Side-chain replacements in a minibinder against an Azospirillum regulator

A lone tryptophan sits on a helix of the target, a putative transcriptional regulator from an unclassified Azospirillum, within a site that spans both helices and strands. The structures and binding effects described here all come from computation, and none has been observed experimentally.

Target sequence: MVLSEKEMIDRGVDLVRLLVRHGMGLSKAHAVLNRIKAGEEVPVELPHVGDRAELLANLRDLKVDASIRGLPPVPDAKAVRERQGLTQQEFALKYALELATVRNWEQDRTRLSSSARILLCAIDTYPEMMQKLVEIGATDR

Starting minibinder, 63 residues: SNLSASERAEEITPRNLLLLAAYFERRGKKVTAEELRLRAEAGANDDREFVVVAKPGVASSNQ

The two are predicted to dock like this:
Amino acid sequence: MVLSEKEMIDRGVDLVRLLVRHGMGLSKAHAVLNRIKAGEEVPVELPHVGDRAELLANLRDLKVDASIRGLPPVPDAKAVRERQGLTQQEFALKYALELATVRNWEQDRTRLSSSARILLCAIDTYPEMMQKLVEIGATDR
Amino acid sequence: SNLSASERAEEITPRNLLLLAAYFERRGKKVTAEELRLRAEAGANDDREFVVVAKPGVASSNQ
């Protein structure tokens, strides 16, 4: 849908109010508006658990495209490794990880950090890219 | 080193997120890169959800 310039200005004020209502500081909310007007996609954190559906509905009413980006489901590190046909030692070597790290990831899924979840999902989705990426990081030592 | 394997894994993982963010930035995946940088900065227990907001139609051009 194409909005007139006046409609975009009016919806911009309403967007700032909506973001402030959900706990965002006014300066930050204004910055988000300016980035959207400049054509950027802007990630904004949800300030309160339980307000997600209301925020999304109100964004939809303002004709702001919105999508949720959260952490992936906690991956099964053993399954990720076994899909590649690798032992723990081979997996650790391939991705420049300590063997103990691989073992810890497989032992207790509830203790995976957000960074570990994202890294494991990247390894599962893009194994060759991740191998090359971590090799570059390892040789910088 | 006196760091446990778990502590070393946490330290390495945020660094790898920054490398991955740089990779996606070069590929034009700017939202993914920004998210990865935000999570790397926040540390081990950043389980935040983000709402990605844009003008209508922008997301299709930012693949």
């Amino acid at each position: 849908m194409v909005l007139s310039e006046k409609e975009m200005i009016d919806r911009g004020v309403d967007l700032v109010r909506l973001l402030v209502r959900h706990g965002m500081g006014l300066s930050k909310a204004h910055a988000v508006l300016n980035r959207i007007k400049a054509g950027e996609e802007v990630p904004v954190e949800l300030p309160h658990v339980g307000d997600r559906a209301e925020l999304l509905a109100n964004l939809r009413d303002l004709k702001v495209d919105a999508s949720i980006r959260g952490l992936p489901p906690v991956p099964d590190a053993k399954a990720v490794r076994e899909r590649q046909g690798l032992t723990q030692q081979e997996f650790a070597l391939k991705y420049a990880l300590e063997l103990a790290t691989v073992r810890n990831w497989e032992q207790d899924r509830t203790r995976l950090s957000s960074s570990a979840r994202i890294l494991l999902c990247a390894i599962d989705t893009y194994p060759e890219m991740m191998q090359k990426l971590v090799e570059i990081g390892a040789t910088d030592r | 080193s006196n760091l446990s394997a778990s502590e070393r894994a946490e330290e390495i993982t945020p660094r790898n997120l920054l490398l991955l963010a740089a990779y996606f930035e070069r590929r034009g995946k700017k939202v993914t890169a920004e998210e990865l940088r935000l999570r790397a900065e926040a540390g081990a227990n950043d389980d935040r959800e983000f709402v990605v907001v844009a003008k209508p139609g922008v997301a299709s051009s930012n693949q």

The binder meets the site with two helices and a strand. Each candidate is built on, and compared with, the incumbent, the best design so far. Replacements always refer to the binder.

1. Relative to the incumbent, p.Arg39Leu/p.Phe50Ala makes the predicted interaction much weaker. In the binder, second-helix Arg39 rests on target Leu71 and Ile118, and strand residue Phe50 covers target Glu45. Smaller side chains may forfeit that packing, but the candidate cannot be placed reliably enough to tell.

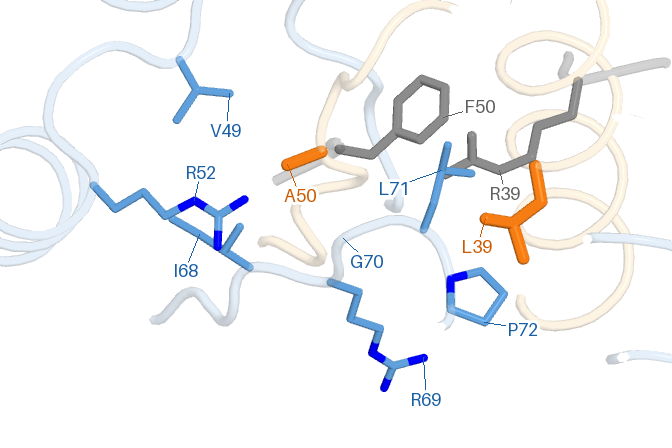
Replacements p.Arg39Leu/p.Phe50Ala near target Ile68, Arg69 and Leu71, with old side chains gray, new ones orange and target residues blue. These views use one predicted model apiece and draw its polar contacts as dashes; the text follows the consensus of the predictions, so the two can differ.

2. Computed for p.Arg39Tyr/p.Val53Ile/p.Lys55Pro: weaker binding. Besides altering Arg39, this enlarges the binder's Val53, which fits against target Ile36, Val42 and Val64, and removes a loop lysine that hydrogen-bonds to the backbone of target Lys37. Crowding or proline's stiffness could be responsible, though no dependable structure emerges.

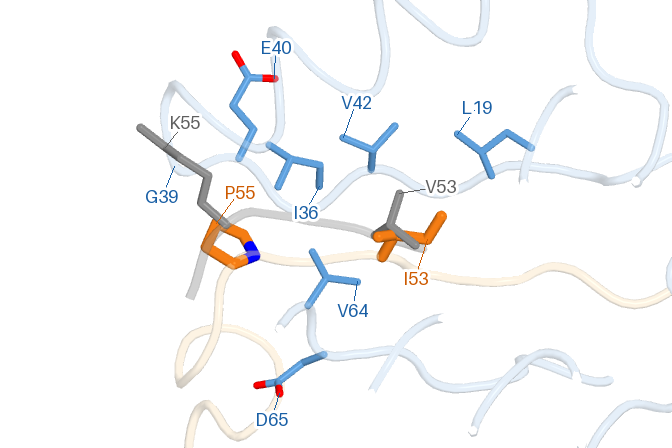
Replacements p.Val53Ile/p.Lys55Pro beside target Ile36, Val42 and Val64.

3. For p.Glu35Lys/p.Ala59Val, predicted binding deteriorates sharply. The binder's Glu35, on the second helix, forms a salt bridge with target Arg69, whereas its loop residue Ala59 has no lasting contact. Lysine plausibly turns attraction into repulsion, but the new arrangement is uncertain.

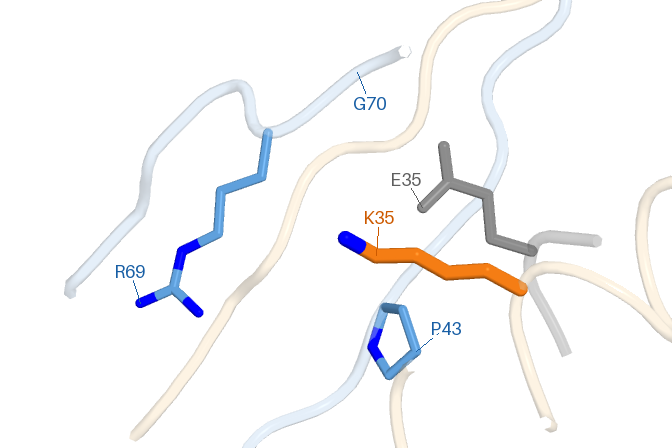
Replacement p.Glu35Lys with target Pro43, Arg69 and Gly70.

4. Once p.Arg15Lys/p.Glu34Asp is introduced, the design is expected to bind more weakly. On the binder's helices, Arg15 hydrogen-bonds to the backbone of target Gly137 and Glu34 pairs with target Arg35. Both charges are conserved, so shorter reach may matter, although there is no trustworthy model to check.

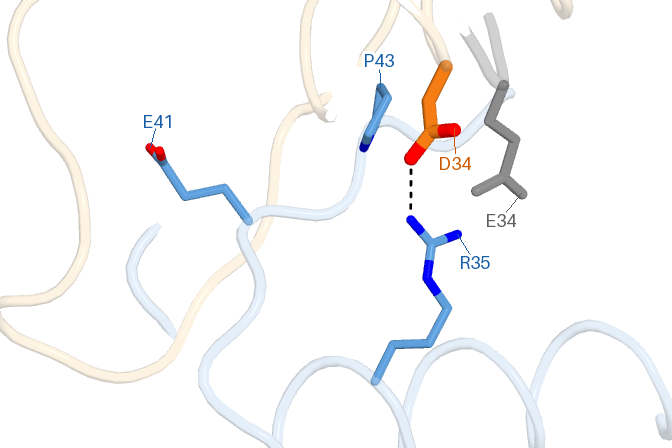
Replacement p.Glu34Asp with target Arg35, Glu41 and Pro43.

5. If p.Thr13Val/p.Glu35Tyr is made, binding is predicted to be far better. On the first helix, threonine touches target Ser115, while valine also reaches target Trp105 and Leu119. Tyrosine gives up the salt bridge but lies against target Arg69 and Pro43. Both changes plausibly improve nonpolar packing, and they pass together into the new incumbent.

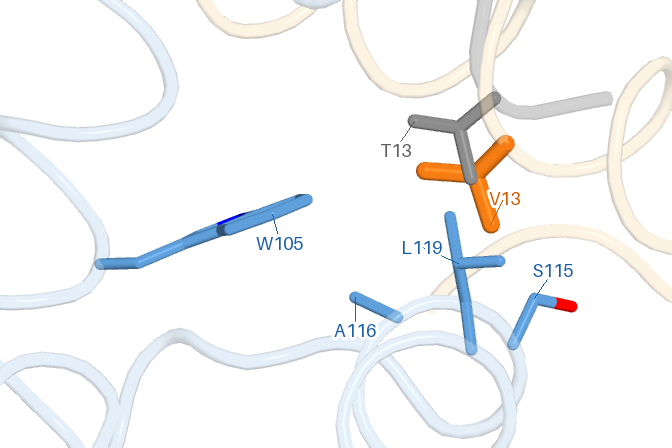
Replacement p.Thr13Val among target Trp105, Ser115, Ala116 and Leu119.

6. Against the incumbent, p.Glu34Ile/p.Arg48Glu/p.Val51Ile makes the modelled interaction much weaker. The first two replacements remove salt bridges to target Arg35 and Glu45, respectively. In the binder's strand, Ile51 reaches target Leu46 and Leu55 but lacks valine's backbone bond to target Val44. Any of these losses could contribute.

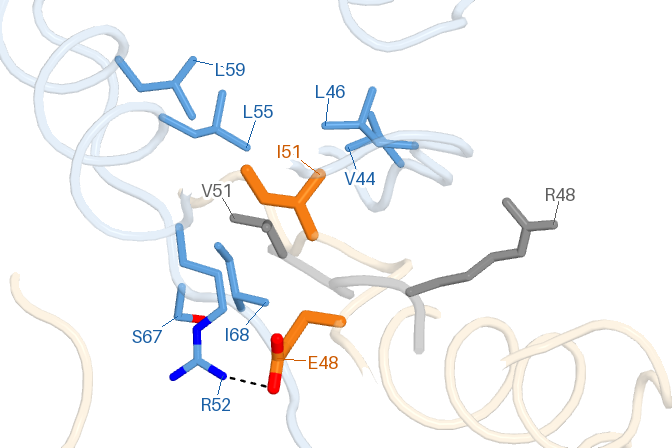
Replacements p.Arg48Glu/p.Val51Ile with target Val44, Leu46 and Leu55.

7. Computed for p.Glu34Asp/p.Leu38Ile/p.Glu49Arg: weaker binding. The binder's Asp34 and Ile38 retain their predecessors' contacts, but its strand residue 49 abandons target Arg52 for target Glu45. Backbone bonds to target Val44, Leu46 and Arg69 disappear, suggesting that the charge reversal pulls the strand out of alignment.

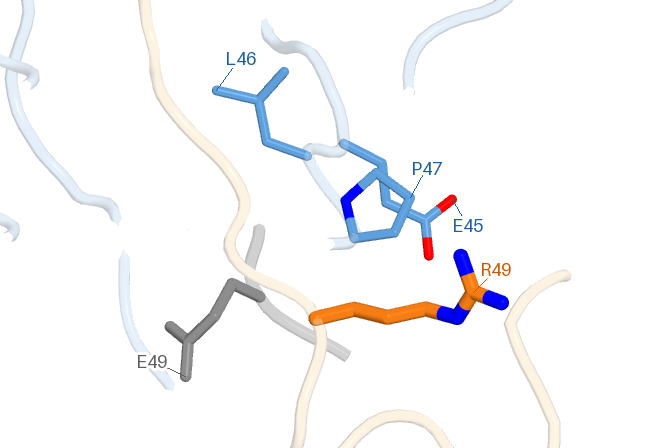
Replacement p.Glu49Arg near target Glu45, Leu46 and Pro47, with the old binder overlaid on the new pose.

8. For p.Asn16His/p.Asp47Lys/p.Arg48Leu/p.Lys55Arg, predicted binding improves. The binder's first-helix His16 keeps asparagine's contact with target Leu119, adds target Val134 and hydrogen-bonds to the backbone of target Tyr95 and Ala96. Its Leu48 preserves packing but loses a salt bridge, its Lys47 only grazes the target, and its Arg55 still bonds to target Lys37. Histidine gains the most contacts, but its effect is not isolated. All four enter the incumbent.

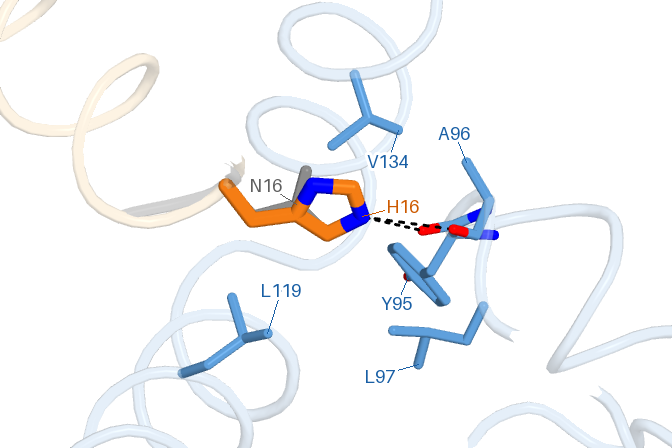
Replacement p.Asn16His among target Tyr95, Ala96, Leu119 and Val134.

9. With p.Glu49Asp/p.Ala54Lys introduced, the design binds about as tightly in the prediction. Aspartate preserves the salt bridge to target Arg52 and the backbone bond to target Leu46. Further along the strand, lysine adds packing against target Asp65 without evident benefit. The incumbent stays.

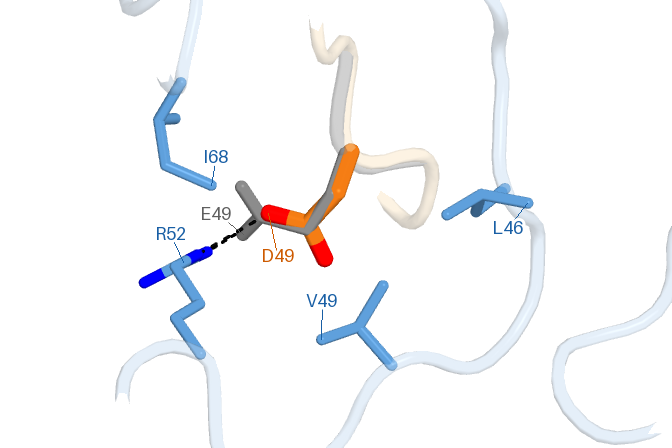
Replacement p.Glu49Asp with target Leu46, Val49 and Arg52.

10. If p.Glu49Asp/p.Ala59Lys is made, binding is expected to be poorer. Here the binder's Asp49 loses its bonds to target Arg52 and Leu46, and its Lys59 finds no stable partner where alanine brushes target Glu41. The same aspartate holds those bonds in candidate 9, so its shortness alone is an unlikely explanation.

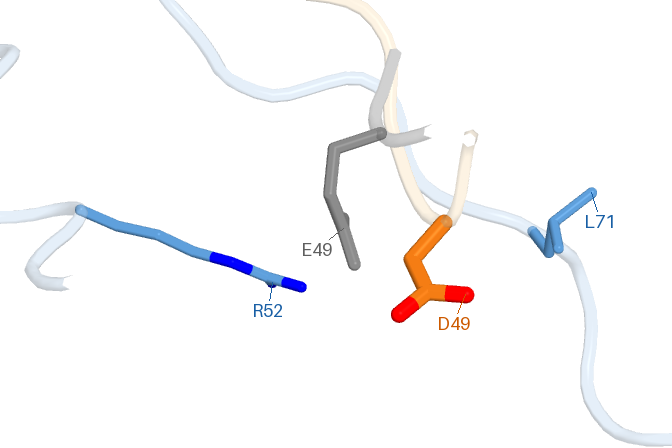
Replacement p.Glu49Asp near target Arg52 and Leu71, with the old binder overlaid on the new pose.

11. Relative to the incumbent, p.Thr32Ile/p.Lys47Asp/p.Leu48Lys weakens the predicted interaction. Binder positions 32 and 47 hardly engage the target before or after. The new lysine forms a salt bridge with target Glu45 but loses leucine's contact with target Pro47, and the binder's Tyr35 leaves target Pro43. The charge pair apparently fails to offset the other changes.

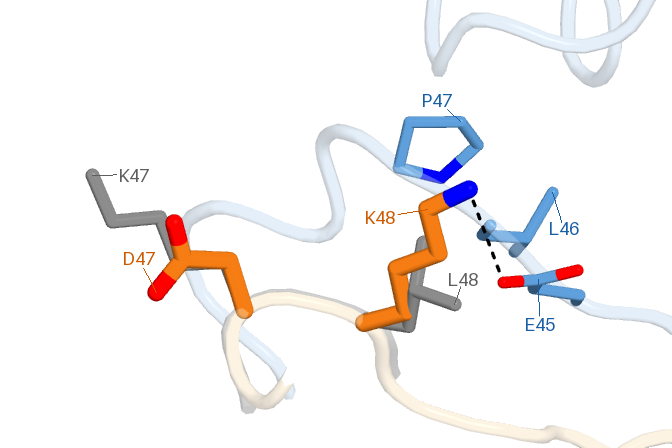
Replacements p.Lys47Asp/p.Leu48Lys beside target Glu45, Leu46 and Pro47.

12. Computed for p.Ala54Lys/p.Asn62Asp: essentially unaltered binding. Lysine again lies against target Glu41 and Asp65, keeping the backbone bond that alanine makes to the latter. Binder loop position 62 has no persistent contact in either form. Neither replacement is adopted here.

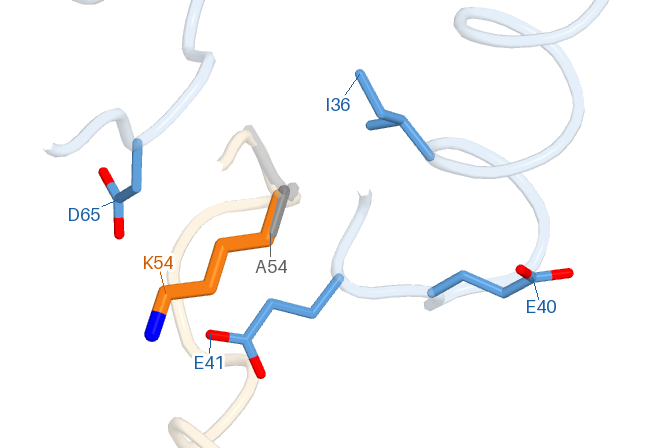
Replacement p.Ala54Lys with target Glu40, Glu41 and Asp65.

13. For p.Ala9Glu/p.Leu19Tyr, modelled binding persists about unchanged. On the first helix, glutamate adds a hydrogen bond to target Trp105, and tyrosine extends leucine's contact with target Gly137 to target Leu133 and Val134. The contacts do not explain why no gain follows, and the incumbent stands.

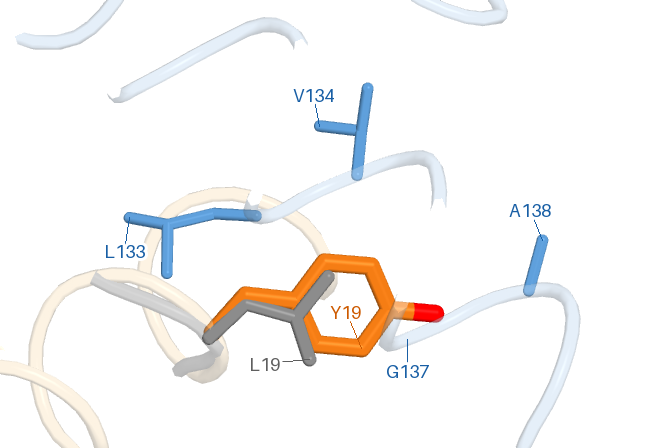
Replacement p.Leu19Tyr against target Leu133, Val134 and Gly137.

14. Once p.Pro14Ala/p.Glu49Asp/p.Ala54Lys is introduced, the design becomes a tighter predicted binder and the new incumbent. The binder's Asp49 pairs with target Arg52 and bonds to the backbone of target Val49, while its Lys54 meets target Asp65. Only p.Pro14Ala separates this from candidate 9, yet neither proline nor alanine has a steady target contact. Removing proline may relax the first helix, whose Glu10 now hydrogen-bonds to target Ser113 and Ser115.

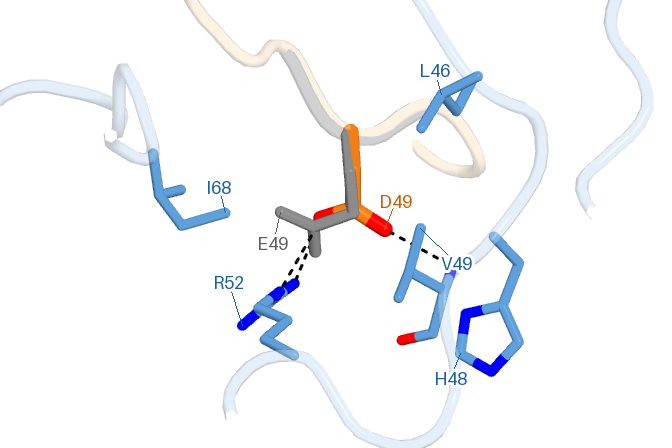
Replacement p.Glu49Asp among target Leu46, His48, Val49 and Arg52.

15. If p.Arg8Lys/p.Tyr35Val/p.Leu48Arg/p.Phe50Arg is made, predicted binding is poorer. In the binder, Lys8 drops arginine's salt bridge to target Glu98, Val35 no longer reaches target Arg69, and position 48 remains marginal. Its Arg50 loses both the packing on target Glu45 and the backbone bond to target Arg69. Removing the aromatic rings may be costly, but the effects cannot be separated.

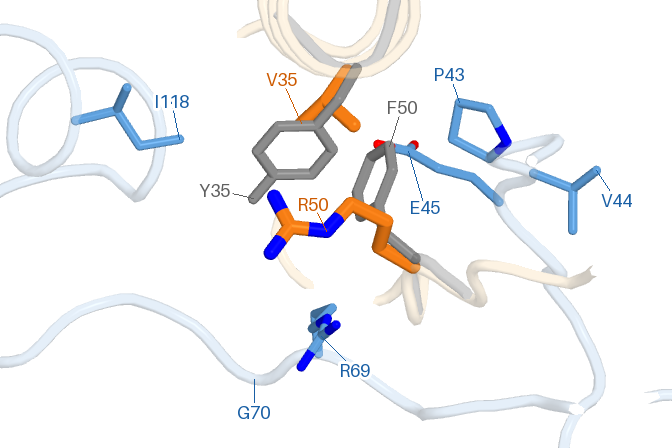
Replacements p.Tyr35Val/p.Phe50Arg with target Pro43, Glu45 and Arg69.

16. Compared with the incumbent, p.Tyr35Asp/p.Gly43Thr makes the computed interaction weaker. Aspartate still touches target Pro43 but, despite its charge, does not engage target Arg69. In the binder's loop, threonine loses glycine's backbone hydrogen bond to target Ser115, perhaps because it restricts the turn.

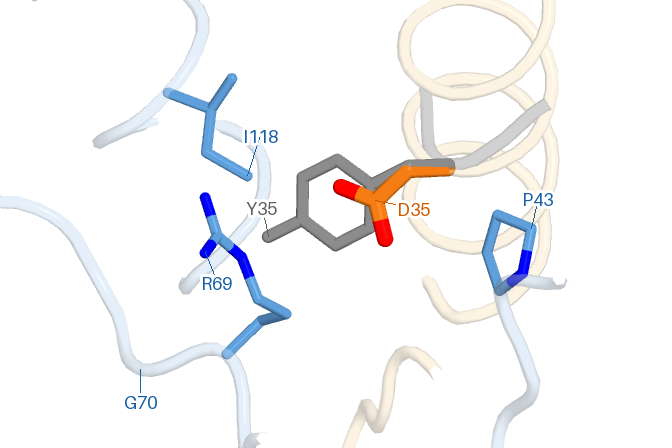
Replacement p.Tyr35Asp with target Pro43, Arg69 and Ile118.

17. Computed for p.Glu34Val/p.Ala44Met/p.Phe50Leu/p.Arg55Glu: weaker binding. Valine cannot form the salt bridge to target Arg35, and leucine shifts the packing from target Glu45 to target Pro43 and Val44, which the binder's Leu38 no longer touches. In its loops, Met44 gains target Ser113 and Glu55 still meets target Ile36. A loosened second helix may explain the result.

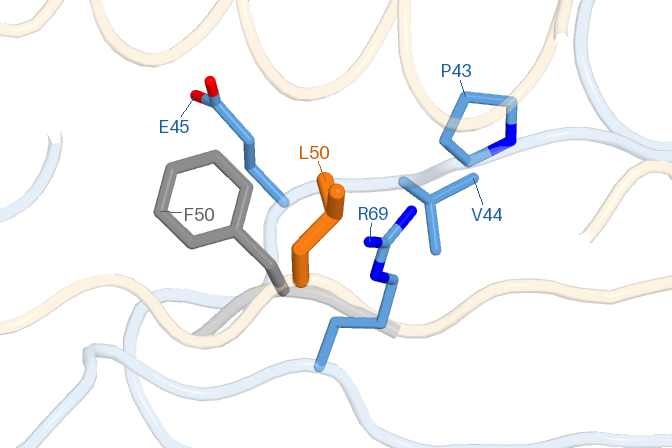
Replacement p.Phe50Leu with target Pro43, Val44, Glu45 and Arg69.

Candidate 14 is the best design overall and is predicted to bind far better than the start. It carries p.Thr13Val/p.Pro14Ala/p.Asn16His/p.Glu35Tyr/p.Asp47Lys/p.Arg48Leu/p.Glu49Asp/p.Ala54Lys/p.Lys55Arg.

Final sequence: SNLSASERAEEIVARHLLLLAAYFERRGKKVTAEYLRLRAEAGANDKLDFVVVKRPGVASSNQ

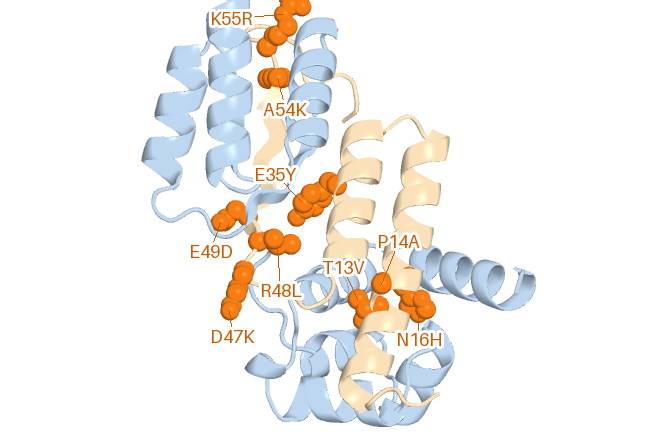
The final complex, with the target pale blue, the binder pale orange and side chains that differ from the start as orange spheres.

The predictions favor a binder whose strand, positions 49 to 54, pairs its backbone with the target on both sides. That strand does best with an acid at 49 facing target Arg52, phenylalanine at 50, and valines at 51 and 53. On the binder's first helix, the favored combination is a small nonpolar residue at 13 beside target Trp105, alanine in place of proline at 14, and a histidine at 16 that both packs and hydrogen-bonds. On its second helix, the preference is for glutamate at 34 opposite target Arg35, tyrosine at 35 against target Pro43 and Arg69, and arginine at 39, with glycine at 43 in the following loop.

Most of these preferences are inferred from grouped replacements. With that caution, the predictions argue against placing positive charges opposite the target's arginines, removing the binder's aromatic rings at 35 and 50, and gaining side-chain contacts at the expense of the strand's backbone pairing.